Engineer: The target is a DUF222 domain-containing protein from the Terrabacteria group: MLSRPTTAQILEDCRRELSEVVAPALSDEAAAVSLAMLDEVLRNCAVRASHEIAWMMEEIDSMTAYAAEVAETVEDDTAISTALATHRASLADSLHLDDVCISYSTAGHCLAEALGTARVGGSTDLLRRGRALLAERMEREDEIKGDWGFVGRG

The starting minibinder is: DKIEKKKEKALKLLEKLVEKKKASGSNSKELKILIKHAIFKIKNDPEEEDLDILIFQIRFFFEE

Analyst: All structures and outcomes here come from comparing computed models, not from measurements.

Engineer: The first design makes the binder edits H37->N, D50->E, F56->Q and R59->K. What happens?

Analyst: It is predicted to bind better and becomes the parent. Like the phenylalanine, Q56 lies against target L115 and G116, but its amide adds a hydrogen bond to target R119, a plausible source of the gain. K59 still puts a positive charge near that arginine, N37 only grazes target M138 where histidine rested on it, and E50 has no lasting partner. No single edit can be credited.

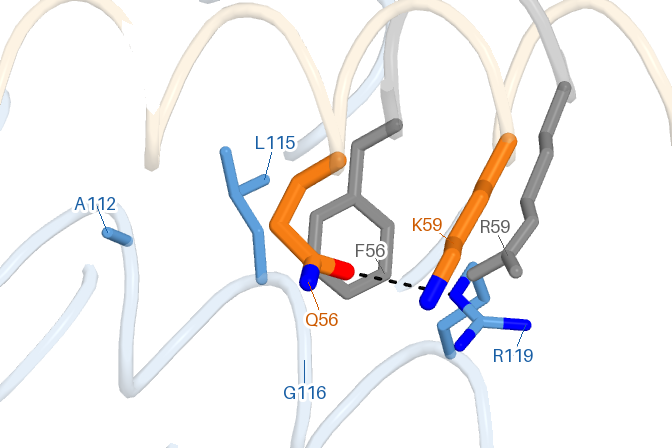
F56->Q and R59->K, with old side chains in gray, new ones in orange, and target L115, G116 and R119 in blue. Only one of the repeated predictions is pictured each time, with dashes for its possible hydrogen bonds; some don't hold up in repeat predictions, and the text doesn't count them.

Engineer: What about E30->I with E49->H?

Analyst: Computed binding goes down. Position 30 still meets target M138, and H49 keeps the hydrogen bond to target S105 while losing touch with target H109. Farther away, binder E64 loses its salt bridge to target R131, which may matter more.

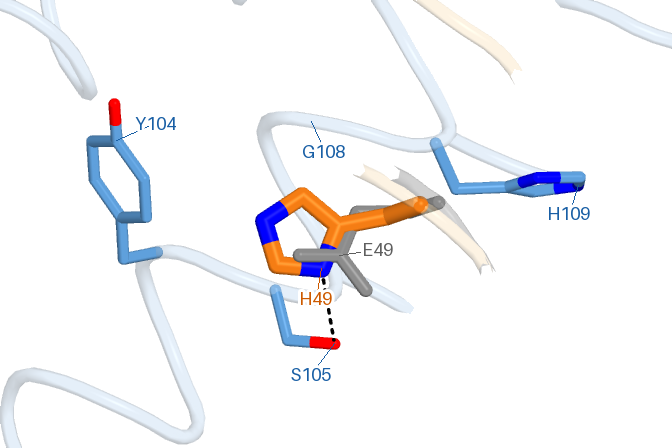
E49->H beside target S105, G108 and H109.

Engineer: And E63->L with E64->H, at the binder's tail?

Analyst: That design is predicted to bind far worse. In the parent, these glutamates form salt bridges with target R119 and R131, respectively. The variant cannot be placed reliably, so its contacts are unknown, but removing the acids that face those arginines is a likely cause.

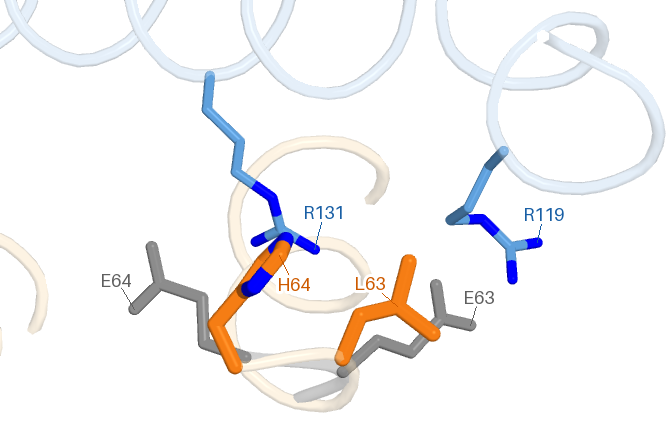
E63->L and E64->H overlaid on the parent's pose, near target R119 and R131.

Engineer: How do E30->K and F60->M fare?

Analyst: Computed binding is about the same. Methionine covers the patch the phenylalanine did, target L115, R119, L127, R131 and L134, and adds target G130 and a backbone hydrogen bond to R131. A flexible hydrophobic chain can apparently stand in for the ring. Binder position 30 stays against target M138 despite its reversed charge. The parent is kept.

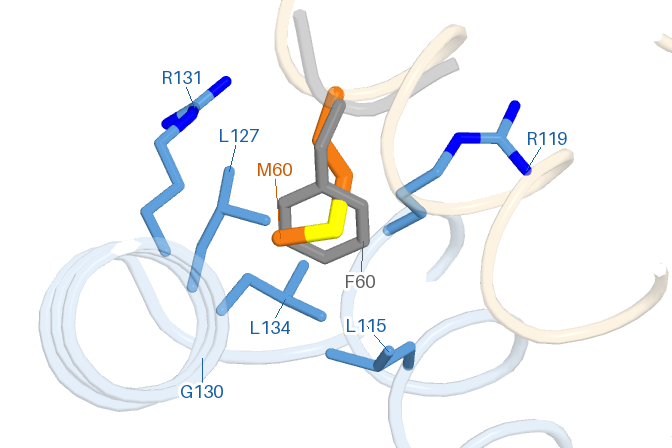
F60->M among target L115, R119, L127, R131 and L134.

Engineer: Next come L34->Q, K36->I, F40->Q and F61->W.

Analyst: This one is predicted to bind worse. The binder's F40 rested against target K145 and W148, and its K36 against target F150; neither replacement holds a contact. Q34 only brushes target M138, and binder I33 comes away from target M138 and D142. Position 61 has no steady partner either way. Trading hydrophobic side chains for amides probably loosens the second helix.

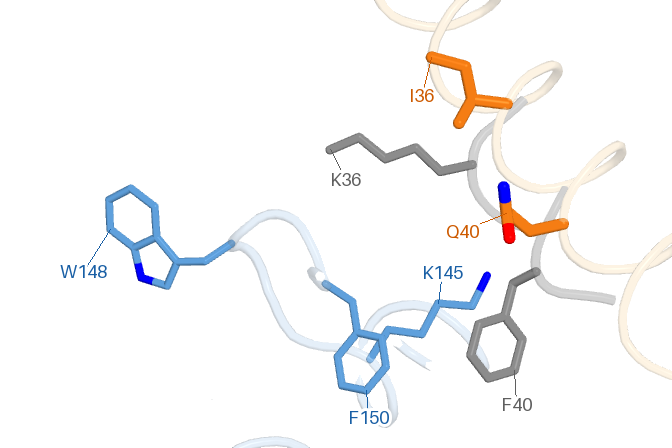
F40->Q and K36->I with target K145, W148 and F150.

Engineer: What do E49->A, F60->R, E63->S and E64->Q do?

Analyst: Computed binding drops sharply, and the model finds no dependable arrangement. Judging from the parent, the edits remove both acids paired with target R119 and R131 and put a positive charge into the leucine-lined patch beside them. Alanine also cannot make the glutamate's hydrogen bond to target S105, though that need not contribute.

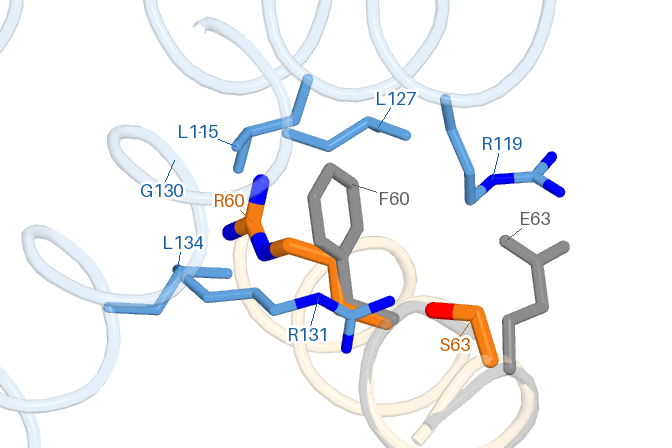
F60->R and E63->S overlaid on the parent's pose, with target L115, R119, R131 and L134.

Engineer: And Q57->A together with F60->L?

Analyst: Predicted binding hardly moves, so neither is carried forward. A57 touches target L134 as the glutamine did. L60 loses the ring's contacts with the target's leucines but stays against target R119 and makes a backbone hydrogen bond to target R131. A new salt bridge from binder E50 to target R137 may offset the losses.

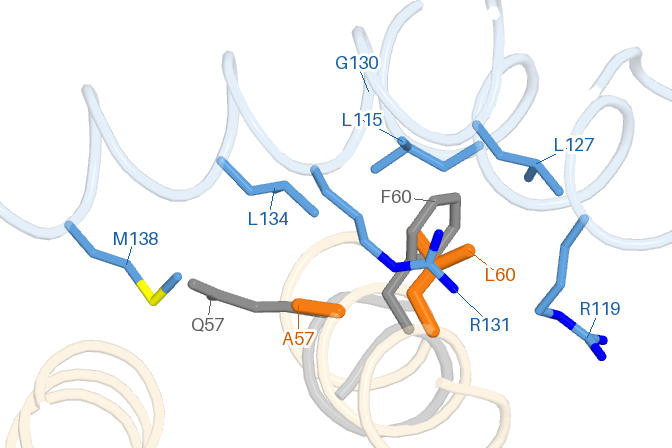
F60->L and Q57->A near target L115, R119, R131 and L134.

Engineer: What comes of I33->M and F40->Y?

Analyst: Computed binding goes up, and this design becomes the parent. Tyrosine keeps a ring against target K145, exchanges target W148 for G149, and hydrogen bonds to target N44 and R48, polar groups that suit its added hydroxyl. M33 retains the isoleucine's contacts with target M138 and D142 and extends to E139. Binder E50 also pairs with target R137. Either edit, or both, could be responsible.

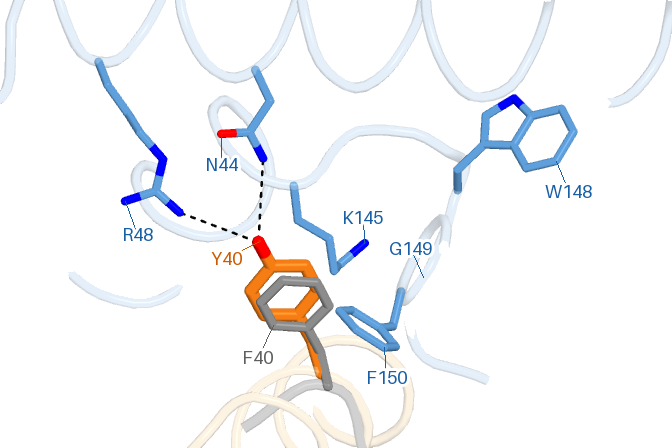
F40->Y with target N44, R48, K145, W148 and G149.

Engineer: From there, how about M33->R, E50->K, F60->Y and E64->F?

Analyst: The design is predicted to bind much worse, and its placement is too uncertain to read contacts from. In the parent, E50 pairs with target R137 and E64 with target R131. Reversing one charge and erasing the other plausibly hurts, although the edits at 33 and 60 may share the blame.

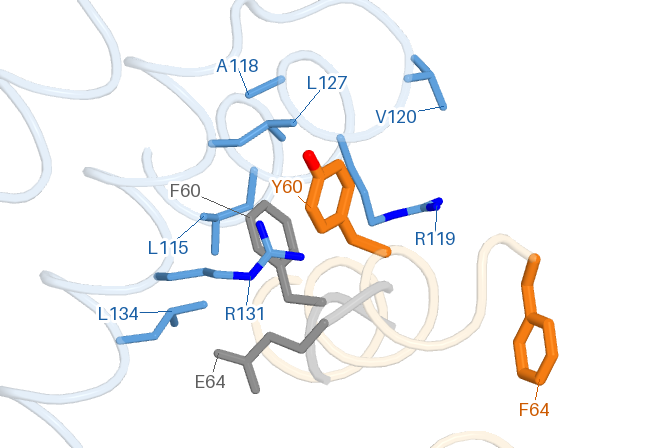
F60->Y and E64->F overlaid on the parent's pose, near target R119, L127 and R131.

Engineer: What about N37->Q and Y40->W?

Analyst: Computed binding falls. Tryptophan still leans on target K145 but loses target G149 and the hydrogen bonds to target N44 and R48. Q37 preserves the asparagine's bond to the backbone of target M138, so the missing tyrosine hydroxyl seems the likelier cause.

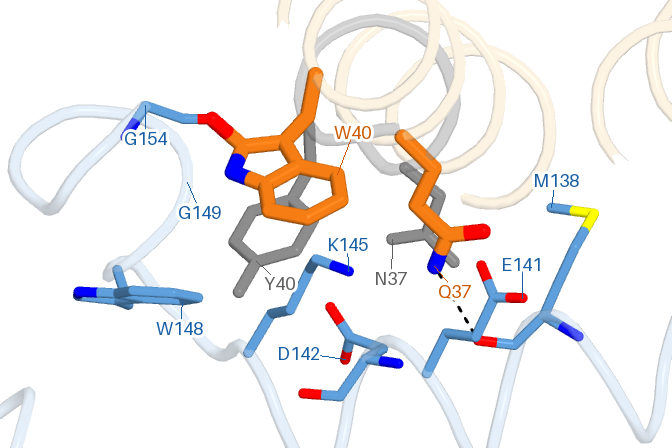
Y40->W and N37->Q beside target M138, K145 and G149.

Engineer: And V18->I with F60->L?

Analyst: It is predicted to bind about as well as the parent, which stays. Binder position 18 has no stable contact before or after. Leucine again gives up the target's leucine patch, keeping target R119 and gaining the backbone bond to target R131. The ring's many contacts seem to overstate its importance.

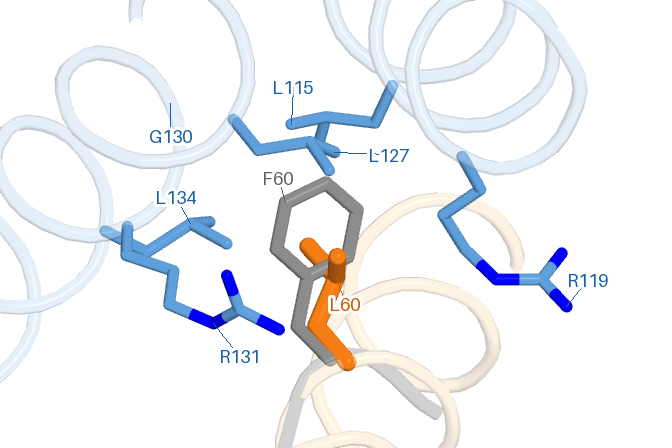
F60->L among target L115, R119, L127, R131 and L134.

Engineer: Now take N37->Q, E50->P, Q56->E and E64->V.

Analyst: Computed binding goes down steeply. E56 turns a hydrogen bond with target R119 into a salt bridge, and Q37 holds on to the backbone of target M138. However, P50 loses the bridge to target R137, V64 touches target R131 without pairing with its charge, and binder Y40 loses its bond to target N44. These losses probably outweigh the new bridge, and proline may also disturb the third helix.

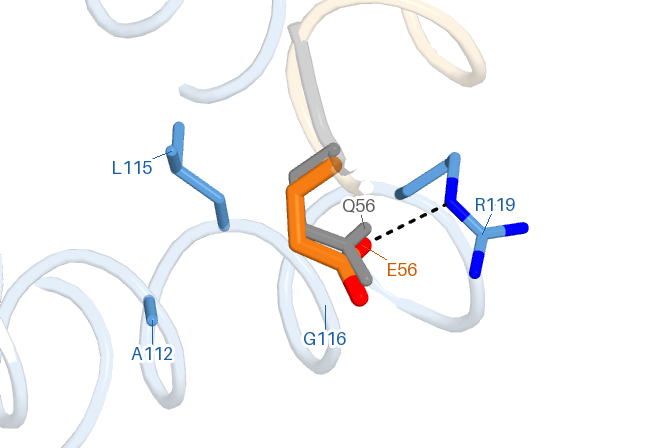
Q56->E near target L115, G116 and R119.

Engineer: How does I39->K with Y40->S compare?

Analyst: It is predicted to bind worse. Serine hydrogen bonds to target K145 and the backbone of target G149, but lacks the tyrosine's ring packing and its reach to target N44 and R48. Binder E50 also loses its salt bridge. A hydroxyl alone appears insufficient, though position 39, which has no steady contact in either form, could act indirectly.

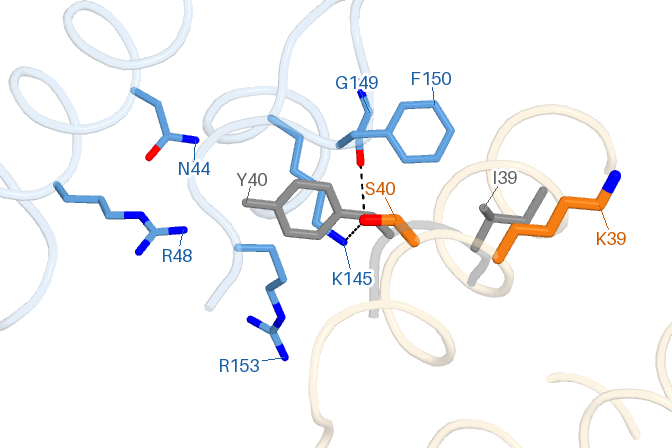
Y40->S and I39->K with target N44, R48, K145 and G149.

Engineer: What happens with N37->H and K59->S?

Analyst: Computed binding declines. Histidine swaps the bond to the backbone of target M138 for one to target E141, while binder M33, L34 and Y40 lose contacts with target D142, M138 and N44, respectively. The ring may shift the second helix. S59 still touches target R119 without the like charge, but any benefit fails to compensate.

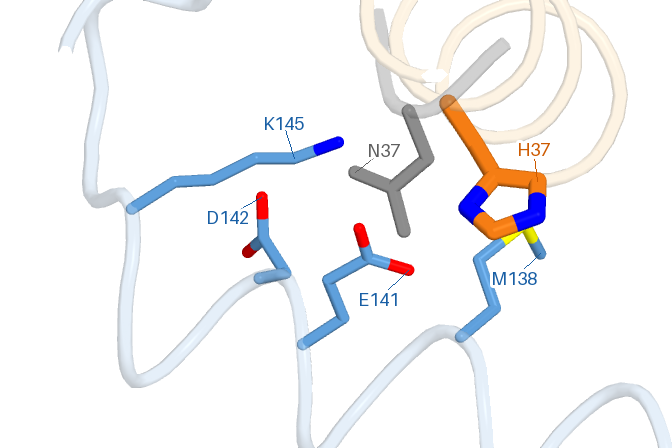
N37->H beside target M138, E141, D142 and K145.

Engineer: And K43->H, E49->A, D52->S and K59->R?

Analyst: Predicted binding is essentially unchanged, and the parent remains. A49 still sits against target S105, G108 and H109, while binder E47 takes over the hydrogen bond to S105, perhaps compensating. H43 drops the lysine's bond to the backbone of target G154, position 52 still only skims target A112, and R59 keeps a positive charge beside target R119.

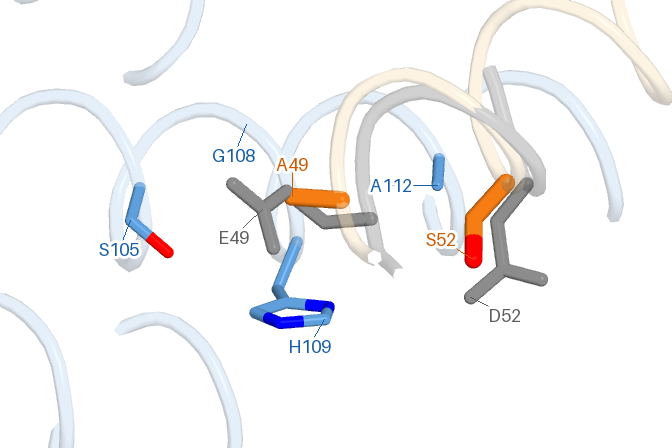
E49->A and D52->S near target S105, G108, H109 and A112.

Engineer: What do I53->F and E63->M give?

Analyst: A large fall in computed binding. M63 lies along target R119 but cannot form the glutamate's salt bridge. F53 keeps target L111, A112 and R137 while trading G108 for L134, and binder E49 packs less against target S105. The lost charge and extra bulk in a close-fitting spot could both contribute.

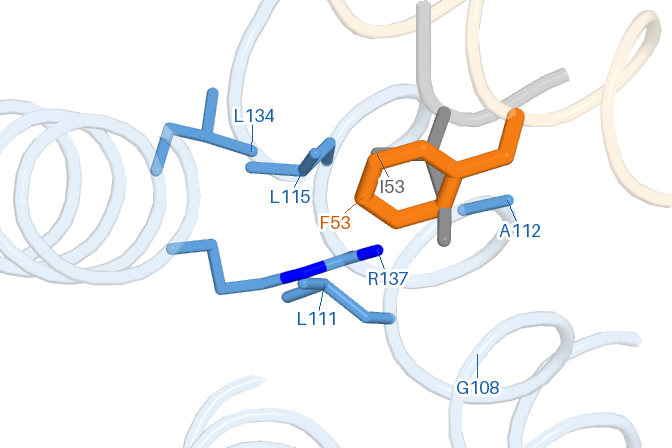
I53->F among target G108, L111, A112, L134 and R137.

Engineer: How about the binder's N44->D, with I53->F, Q56->M and E64->L?

Analyst: That is predicted to bind far worse, with no trustworthy pose. The edits remove the side chains that hydrogen bond to target R119 from 56 and pair with target R131 from 64, and again enlarge 53. Binder N44 only grazed target R153. Without new contacts to inspect, the causes cannot be separated.

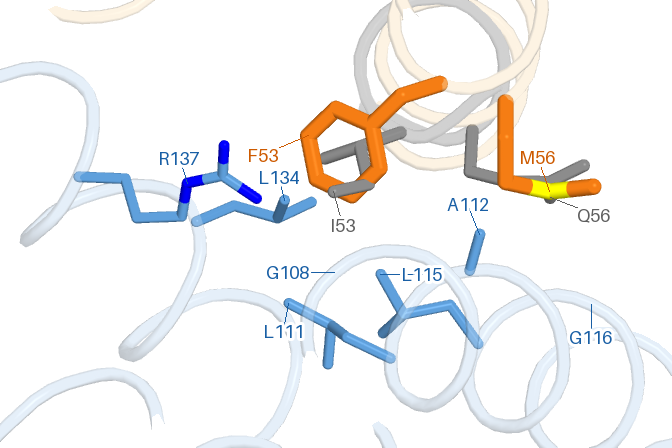
I53->F and Q56->M overlaid on the parent's pose, with target L111, A112, L115 and G116.

Engineer: Which design comes out best overall?

Analyst: The one carrying H37->N, D50->E, F56->Q and R59->K, followed by I33->M and F40->Y. It is predicted to bind far better than the start, with a confidently modelled interface: DKIEKKKEKALKLLEKLVEKKKASGSNSKELKMLIKNAIYKIKNDPEEEELDILIQQIKFFFEE

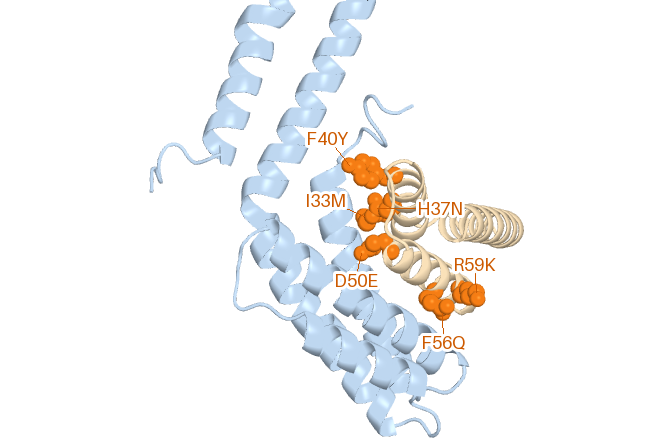
The final complex, with the target pale blue, the binder pale orange and side chains that differ from the start as orange spheres.

Engineer: So what does this target want from a binder?

Analyst: The predictions favor acids facing its arginines: binder E63 at target R119, E64 at target R131 and E50 at target R137. Every design replacing E63 or E64 fares far worse, though none changes just one residue. Along the binder's third helix, they favor isoleucine at 53 against target L111 and A112, glutamine at 56 beside target R119, and a hydrophobic residue at 60, where phenylalanine, methionine and leucine all serve.

On the second helix, they favor M33 and L34 against target M138, N37 bonding to its backbone, and tyrosine at 40, offering a ring to target K145 and hydrogen bonds to target N44 and R48. Alanine appears tolerated at binder 49 and 57. With the caution that edits come in groups, the predictions argue against neutralizing the tail, lysine or proline at 50, phenylalanine at 53, and glutamine, serine or tryptophan at 40.